Client: My target is FliT, a flagellar protein from Spirochaetia, or possibly one domain of it.

Target sequence: MDRQIVMIDSAARSMQEMLLLPRDEALDIITRALLDELGDRNTRLENVLRSSKAEQTAFLRGVVGKVEASLRQKDEYDEDAVSRGIQKIMKIWHESWSLGTH

My starting minibinder: DSAQFPPAFLPQIAESALEDGFDFLFEGAGLSDEEVDRQIRRAAEQLLEYMRRRGIRVRIVVEVLKERKGFYLVRLTAVPA

Structure prediction before any mutation:
Amino acid sequence: MDRQIVMIDSAARSMQEMLLLPRDEALDIITRALLDELGDRNTRLENVLRSSKAEQTAFLRGVVGKVEASLRQKDEYDEDAVSRGIQKIMKIWHESWSLGTH
Amino acid sequence: DSAQFPPAFLPQIAESALEDGFDFLFEGAGLSDEEVDRQIRRAAEQLLEYMRRRGIRVRIVVEVLKERKGFYLVRLTAVPA
Repeated sequence: MDRQIVMIDSAARSMQEMLLLPRDEALDIITRALLDELGDRNTRLENVLRSSKAEQTAFLRGVVGKVEASLRQKDEYDEDAVSRGIQKIMKIWHESWSLGTH
Repeated sequence: DSAQFPPAFLPQIAESALEDGFDFLFEGAGLSDEEVDRQIRRAAEQLLEYMRRRGIRVRIVVEVLKERKGFYLVRLTAVPA
């Protein structure tokens, strides 16, 4: 089977803790960003998982950029906290992504 | 061949499942509902087997929280058997 499981739990928990978001809202923001980035690239997750590390990194930057855009639309957020949270999410996802593509 | 968790992550997955649930996305575009269910259950069975080998007596509750564009947001919760 060429379908892949995406590990979003750690990223969502990090958003919840660092940005004080409800878990379900964090999951929704991440899921929408992921799907929208796949749509923008007209591709499927399995193709991204089989691509080069450079392409995977570009994809993750795109997803994280969409997550950041969603967060900036919310009232009363700390820009520094969002920036730090986004960097941590990128790191967590990059690490989990590498382990989860085997 | 089937959708399975990386074995290195099973301890973390089990910890989350025991606490308040472990969430993941499954890409099931183009699959029938029955095939999606089968693949999600295989992932849950992997977690169950891991926990049984550790002597932890549980059953795995599977919840499909959301479906969007062929992706399924799934929560696995480990509860006492």

Where does it sit?

Consultant: Its first strand runs along the target's N-terminal stretch, with backbone hydrogen bonds to target Q4 and V6. Other parts of the binder meet the target's helices, including nonpolar L27, L35 and L99 and charged R13, R23 and D28. All structures and changes in binding here are predictions, not measurements.

Client: Taking the starting design as the reference, what does G28W do? That loop glycine has no lasting contact with the target.

Consultant: The mutant ties with the reference in silico and is not kept. Tryptophan finds no lasting partner either, so its bulk probably adds nothing to the interface.

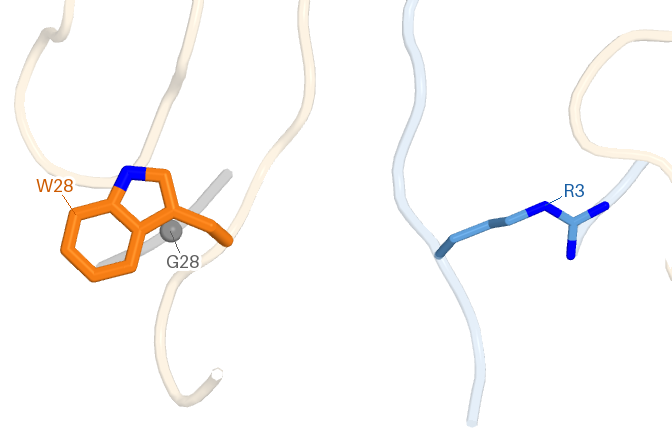
G28W near target R3, with the old side chain in gray, the new one in orange and target residues in blue. Throughout, dashed lines are the polar contacts of just the one model drawn; the text follows the consensus of the predictions, so the two can differ.

Client: And D23I? This first-strand aspartate forms a salt bridge with target R23 and touches L27. Its backbone hydrogen-bonds to target D9, a nearby like charge.

Consultant: It underperforms in silico. Isoleucine rests against target R23 and L27, but the salt bridge and the backbone bond to D9 are gone. A bulky, branched side chain may keep the strand from seating closely.

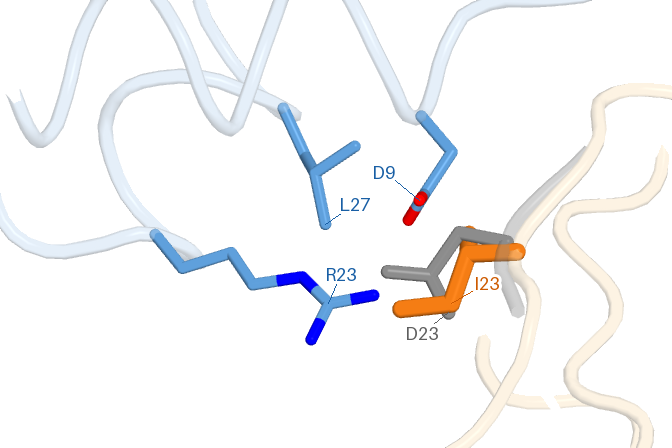
D23I with target D9, R23 and L27.

Client: What about F26L/K66R/L73E? On the target, these residues respectively touch R3, pair with D28 and touch L27.

Consultant: In silico performance is unchanged, so the reference stays. All the new side chains only graze the target, while binder R68 picks up a salt bridge to target D28 and contact with T31. That may offset the losses.

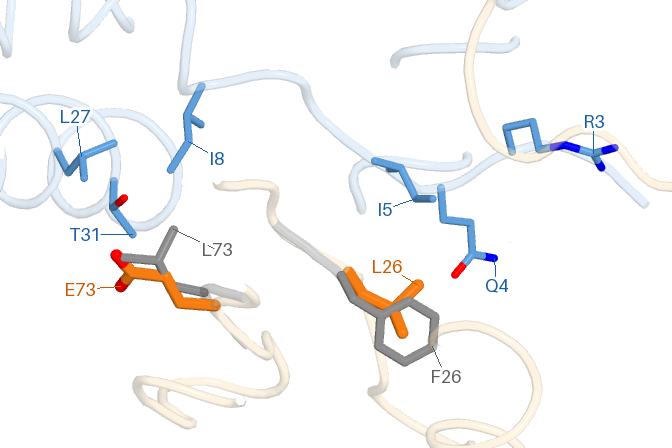
F26L and L73E with target R3, Q4, I5, I8, L27 and T31.

Client: Consider F5I/E35V/R68F. Binder F5 lies against target I5, E35 has no stable partner, and R68 touches target L35 and the similarly charged R32.

Consultant: This comes out level in silico and is set aside. Phenylalanine at 68 meets target T31 and L35 without the charge conflict, but isoleucine at 5 hardly reaches target I5, and the valine stays off the interface. A gain and a loss could be cancelling.

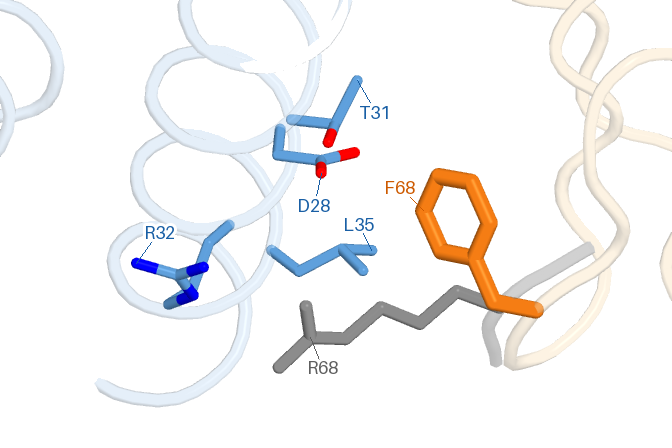
R68F with target D28, T31, R32 and L35.

Client: How does F5Y/G21Q/F22E fare? Besides F5 on target I5, this involves G21, whose backbone bonds to target R13 and R23, and F22, which covers target M7 and D9.

Consultant: The mutant underperforms in silico, and its placement is too uncertain to read contacts from. Glutamate at 22 would trade a nonpolar contact for a negative charge near target D9, and the loop may need glycine at 21. Neither explanation is isolated.

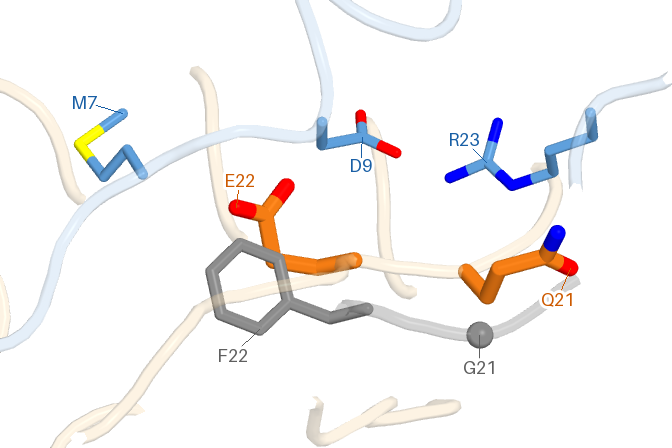
G21Q and F22E with target M7, D9 and R23.

Client: What if D23, the aspartate beside target D9, R23 and L27, becomes alanine, D23A?

Consultant: That outperforms the reference in silico and replaces it. Alanine gives up the salt bridge but retains the backbone bond to target D9 and the contact with L27. Removing the like charge next to D9 likely outweighs the lost pairing. Isoleucine removes it too but loses the backbone bond, so small size seems to matter.

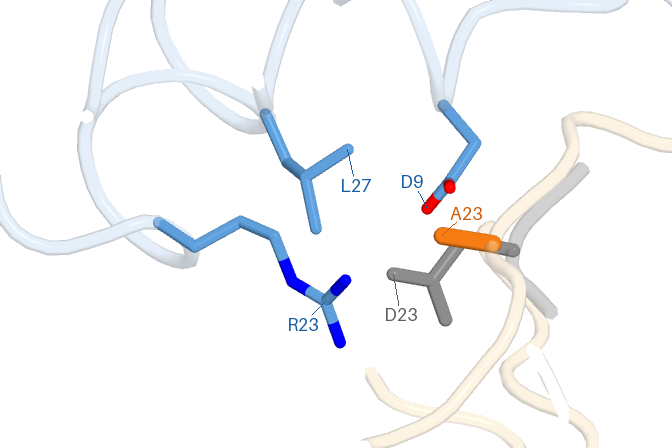
D23A with target D9, R23 and L27.

Client: On that background, what of Q4E/F9E/S16A/F71E? Binder Q4 brushes target I5, F9 touches target M7 and S96, S16 hydrogen-bonds to target D9, and F71 lies among target L35, L38 and L45.

Consultant: It underperforms badly in silico. Glutamate at 9 retains only target M7, glutamate at 71 only L35, and alanine cannot make the serine's hydrogen bond. Position 4 still just brushes the target. Putting charges where aromatic rings cover nonpolar surface is a likely cost, though the blame cannot be divided.

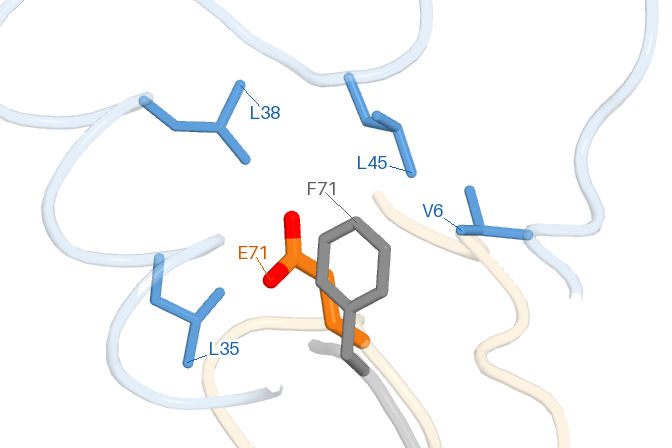
F71E with target V6, L35, L38 and L45.

Client: And P6Y alone? This loop proline sits against target M7 and G100.

Consultant: Tyrosine underperforms proline in silico. It reaches target L99 but leaves both original partners. The compact, rigid proline probably fits this spot better and holds the loop in shape.

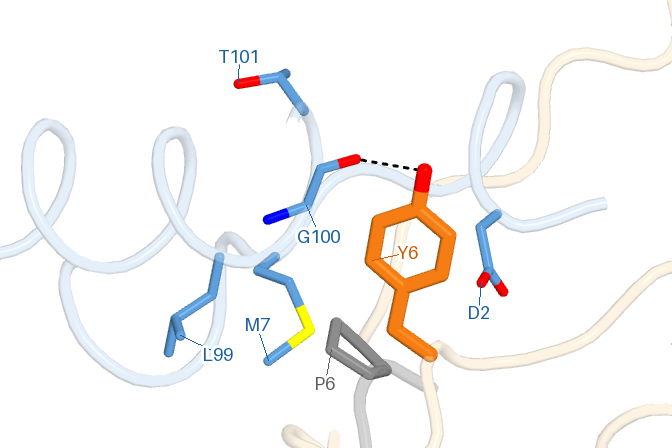
P6Y with target D2, M7, L99, G100 and T101.

Client: What happens with G21A/A23G/A43I? The G21 backbone bonds to target R13 and R23, A23 meets target D9 and L27, and A43, in the second helix, skims target I5.

Consultant: In silico it underperforms by a wide margin, with no dependable arrangement of the complex. Alanine may restrict the loop at 21, glycine may loosen the strand at 23, and isoleucine may crowd position 43. Any of these could contribute.

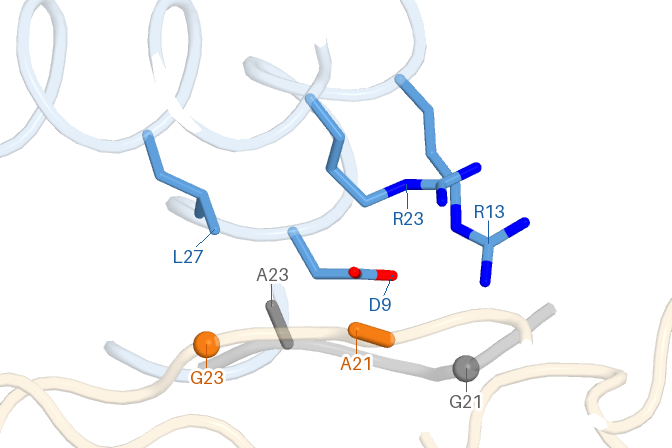
A23G and G21A with target D9, R13, R23 and L27.

Client: Take F9V/A23H/L25H/F71Y. Binder F9 meets target M7 and S96, A23 meets D9 and L27, and F71 meets L35, L38 and L45. Binder L25 shares a backbone bond with target V6 and touches V6, I8 and T31.

Consultant: The mutant underperforms severely in silico, and the binder cannot be placed reliably. My inference is that histidine is too large at 23 and too polar at 25, although the changes at 9 and 71 also disturb nonpolar contacts.

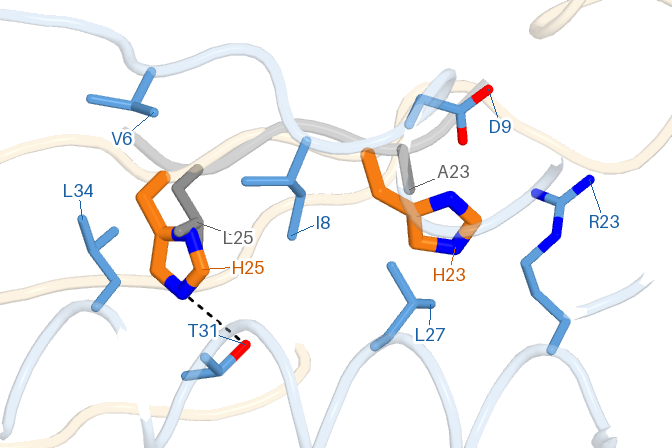
L25H and A23H with target V6, I8, D9, R23, L27, T31 and L34.

Client: How about D1W/L25I/K66Q/R68Q? Binder D1 grazes target D2, L25 touches target V6, I8 and T31, K66 pairs with target D28, and R68 touches target R32 and L35.

Consultant: This combination underperforms in silico. Tryptophan finds target Q4, but isoleucine loses the side-chain contact with V6 while keeping the backbone bond. The D28 salt bridge becomes a hydrogen bond, position 68 touches only L35, and several contacts with target R3 disappear. Small losses may be adding up.

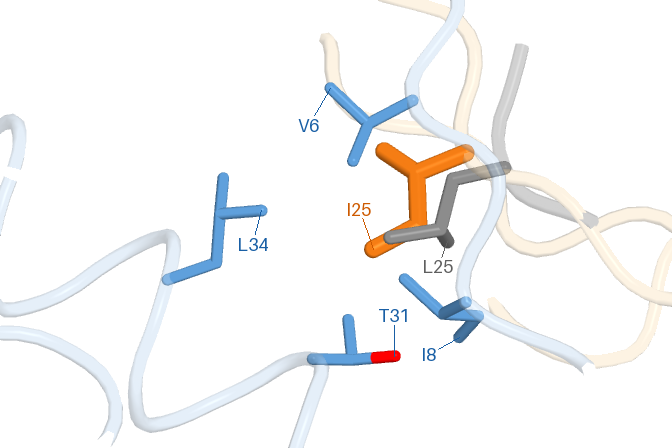
L25I with target V6, I8, T31 and L34.

Client: And E27D/A29Q/Q46E/K69R? The backbones of E27 and A29 bond to target Q4 and R3, respectively. Binder Q46 has no lasting contact, while K69 touches target L35 and pairs with D36.

Consultant: It outperforms in silico, so all four substitutions enter the reference. Their own contacts stay the same, but binder R68 gains a salt bridge to target D28, and K66 lies more closely against that aspartate. This may help, though the contacts do not reveal which substitution matters.

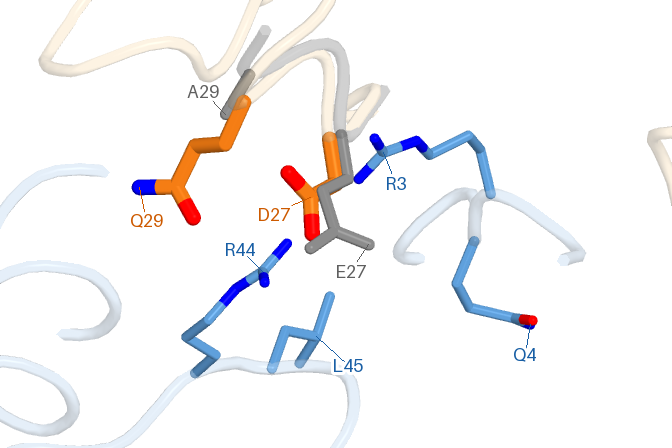
E27D and A29Q with target R3, Q4, R44 and L45.

Client: What does F5I/D20K/F24Y/L25V do? Binder F5 and F24 both touch target I5, D20 forms salt bridges with target R13 and R23, and L25 touches target V6 and T31.

Consultant: The mutant heavily underperforms the reference in silico. Lysine loses the salt bridges and brings positive charge toward those arginines, a plausible main cause. Tyrosine still touches target I5, but isoleucine only grazes it, and valine's side chain shifts to target I8. The backbone bonds from binder G21 to target R13 and from D27 to target Q4 also vanish.

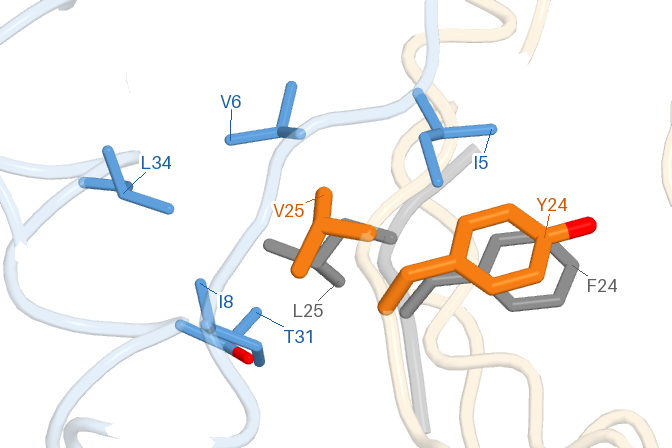
L25V and F24Y with target I5, V6, I8, T31 and L34.

Client: Consider S2P/Q4M/R68E. Binder S2 skims target D2, and Q4 touches target I5. Binder R68 pairs with target D28 and touches L35 and the like-charged R32.

Consultant: This one outperforms in silico and becomes the reference. Methionine spans target R3 and I5, while proline only brushes M1. Glutamate keeps the L35 contact and sheds both the D28 salt bridge and the repulsion from R32. That relief may help, but the mutants with phenylalanine or glutamine at 68 show no gain, so the methionine could matter as much.

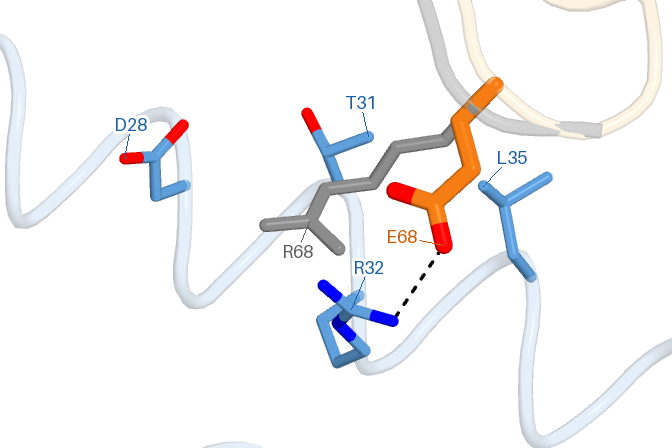
R68E with target D28, T31, R32 and L35.

Client: What about L18K/Q39N/R54N? Of these, only Q39 engages the target, lying against R3 and hydrogen-bonding to it.

Consultant: There is no clear difference in silico, and the reference stands. The shorter asparagine loses target R3 and just grazes M1, while the other substitutions stay off the interface. Binder G21 regains its backbone bond to target R23, so either that compensates or the R3 contact contributes little.

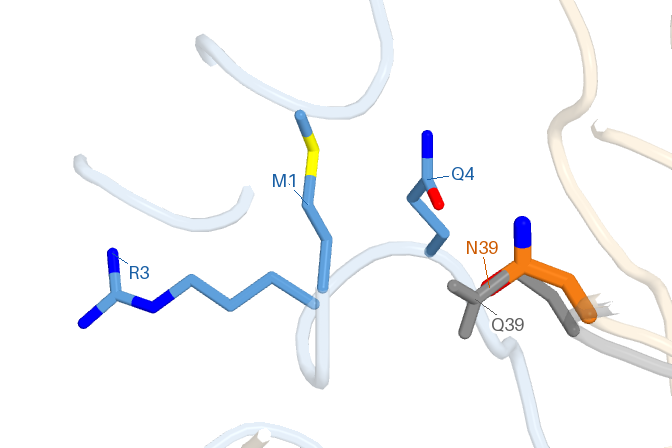
Q39N with target M1, R3 and Q4.

Client: And F5I/P6A/Q12F/F26L? Binder F5 touches target I5, P6 touches target M7, L99 and G100, Q12 now has no stable partner, and F26 skims target Q4 and I5.

Consultant: The result underperforms in silico. Phenylalanine at 12 gains target M7, but isoleucine loses I5 and alanine hardly reaches L99. Leucine skims the same residues as before. Weaker contact from the loop at 5 and 6 is the likely cost, consistent with P6Y.

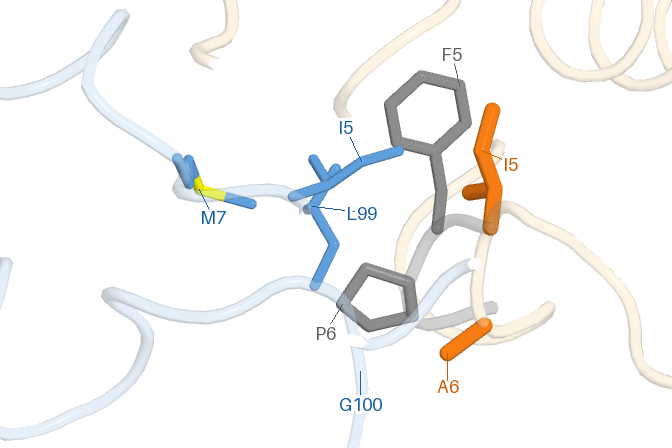
P6A and F5I with target I5, M7, L99 and G100.

Client: How does G21R/F26L/R42E/E68W fare? The G21 backbone bonds to target R13, F26 skims target Q4 and I5, R42 sits near the like-charged target R3, and E68 touches target L35.

Consultant: It underperforms sharply in silico, with no trustworthy placement. Arginine at 21 would add bulk and positive charge near target R13. Every mutant replacing this glycine leaves the complex uncertain, which casts suspicion on the position, but each carries other substitutions too.

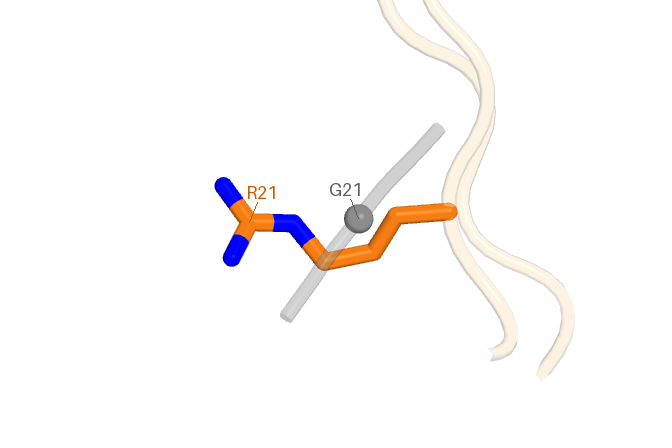
G21R, with no target residue near enough to be drawn.

Client: What about F26L by itself, at that light contact with target Q4 and I5?

Consultant: It matches the reference in silico and is not adopted. Leucine grazes the same residues, so the ring appears dispensable. The losses in mutants containing F26L probably come from their other substitutions.

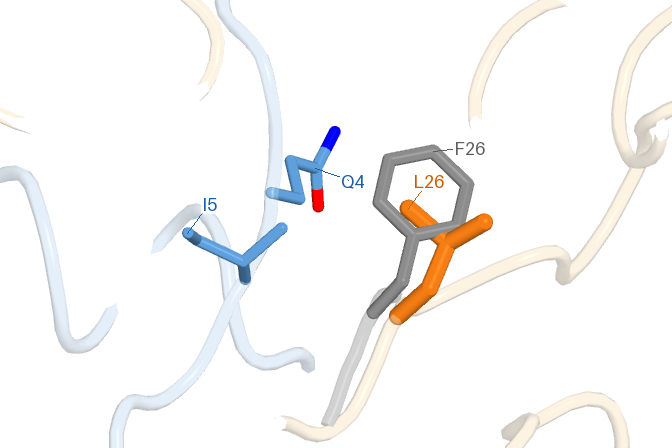
F26L with target Q4 and I5.

Client: Which design comes out best overall?

Consultant: The one combining D23A, E27D/A29Q/Q46E/K69R and S2P/Q4M/R68E. It far outperforms the start in silico, and its interface is predicted with confidence.

Final sequence: DPAMFPPAFLPQIAESALEDGFAFLFDGQGLSDEEVDRQIRRAAEELLEYMRRRGIRVRIVVEVLKEERGFYLVRLTAVPA

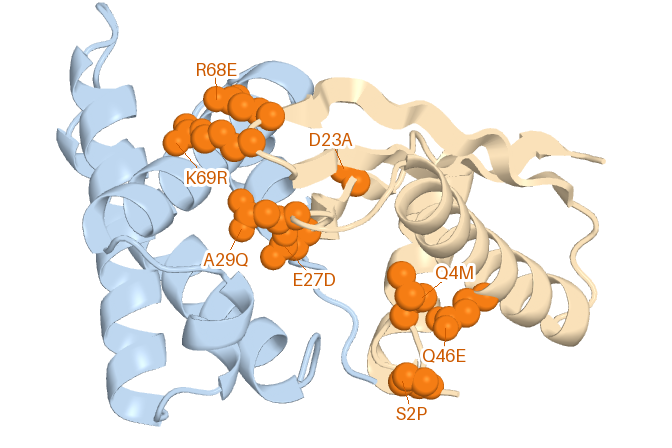
The final complex, with the target in pale blue, the binder in pale orange and side chains that differ from the start as orange spheres.

Client: So what does this target want from a binder?

Consultant: The predictions favor a strand whose backbone bonds to target Q4, V6 and D9, with a small, uncharged alanine at binder position 23 and leucine at 25 against target I8 and T31. Around it they favor nonpolar side chains: binder M4, F5 and F24 on target I5, F9 and F22 on target M7, P6 beside target M7, L99 and G100, and F71 among target L34, L35, L38 and L45.

The favored polar contacts place binder D20 by target R13 and R23, followed by glycine at 21, with binder S16 at target D9, K66 at target D28 and R69 at target D36. Binder positions 26 and 28 look tolerant.

The predictions argue against bulk or negative charge at 23, replacing the proline at 6, charges on the nonpolar patches, and positive charge facing the target's arginines. The evidence is firmest at 6 and 23, where single substitutions isolate the effect. The other preferences are inferred from modelled contacts and combined substitutions.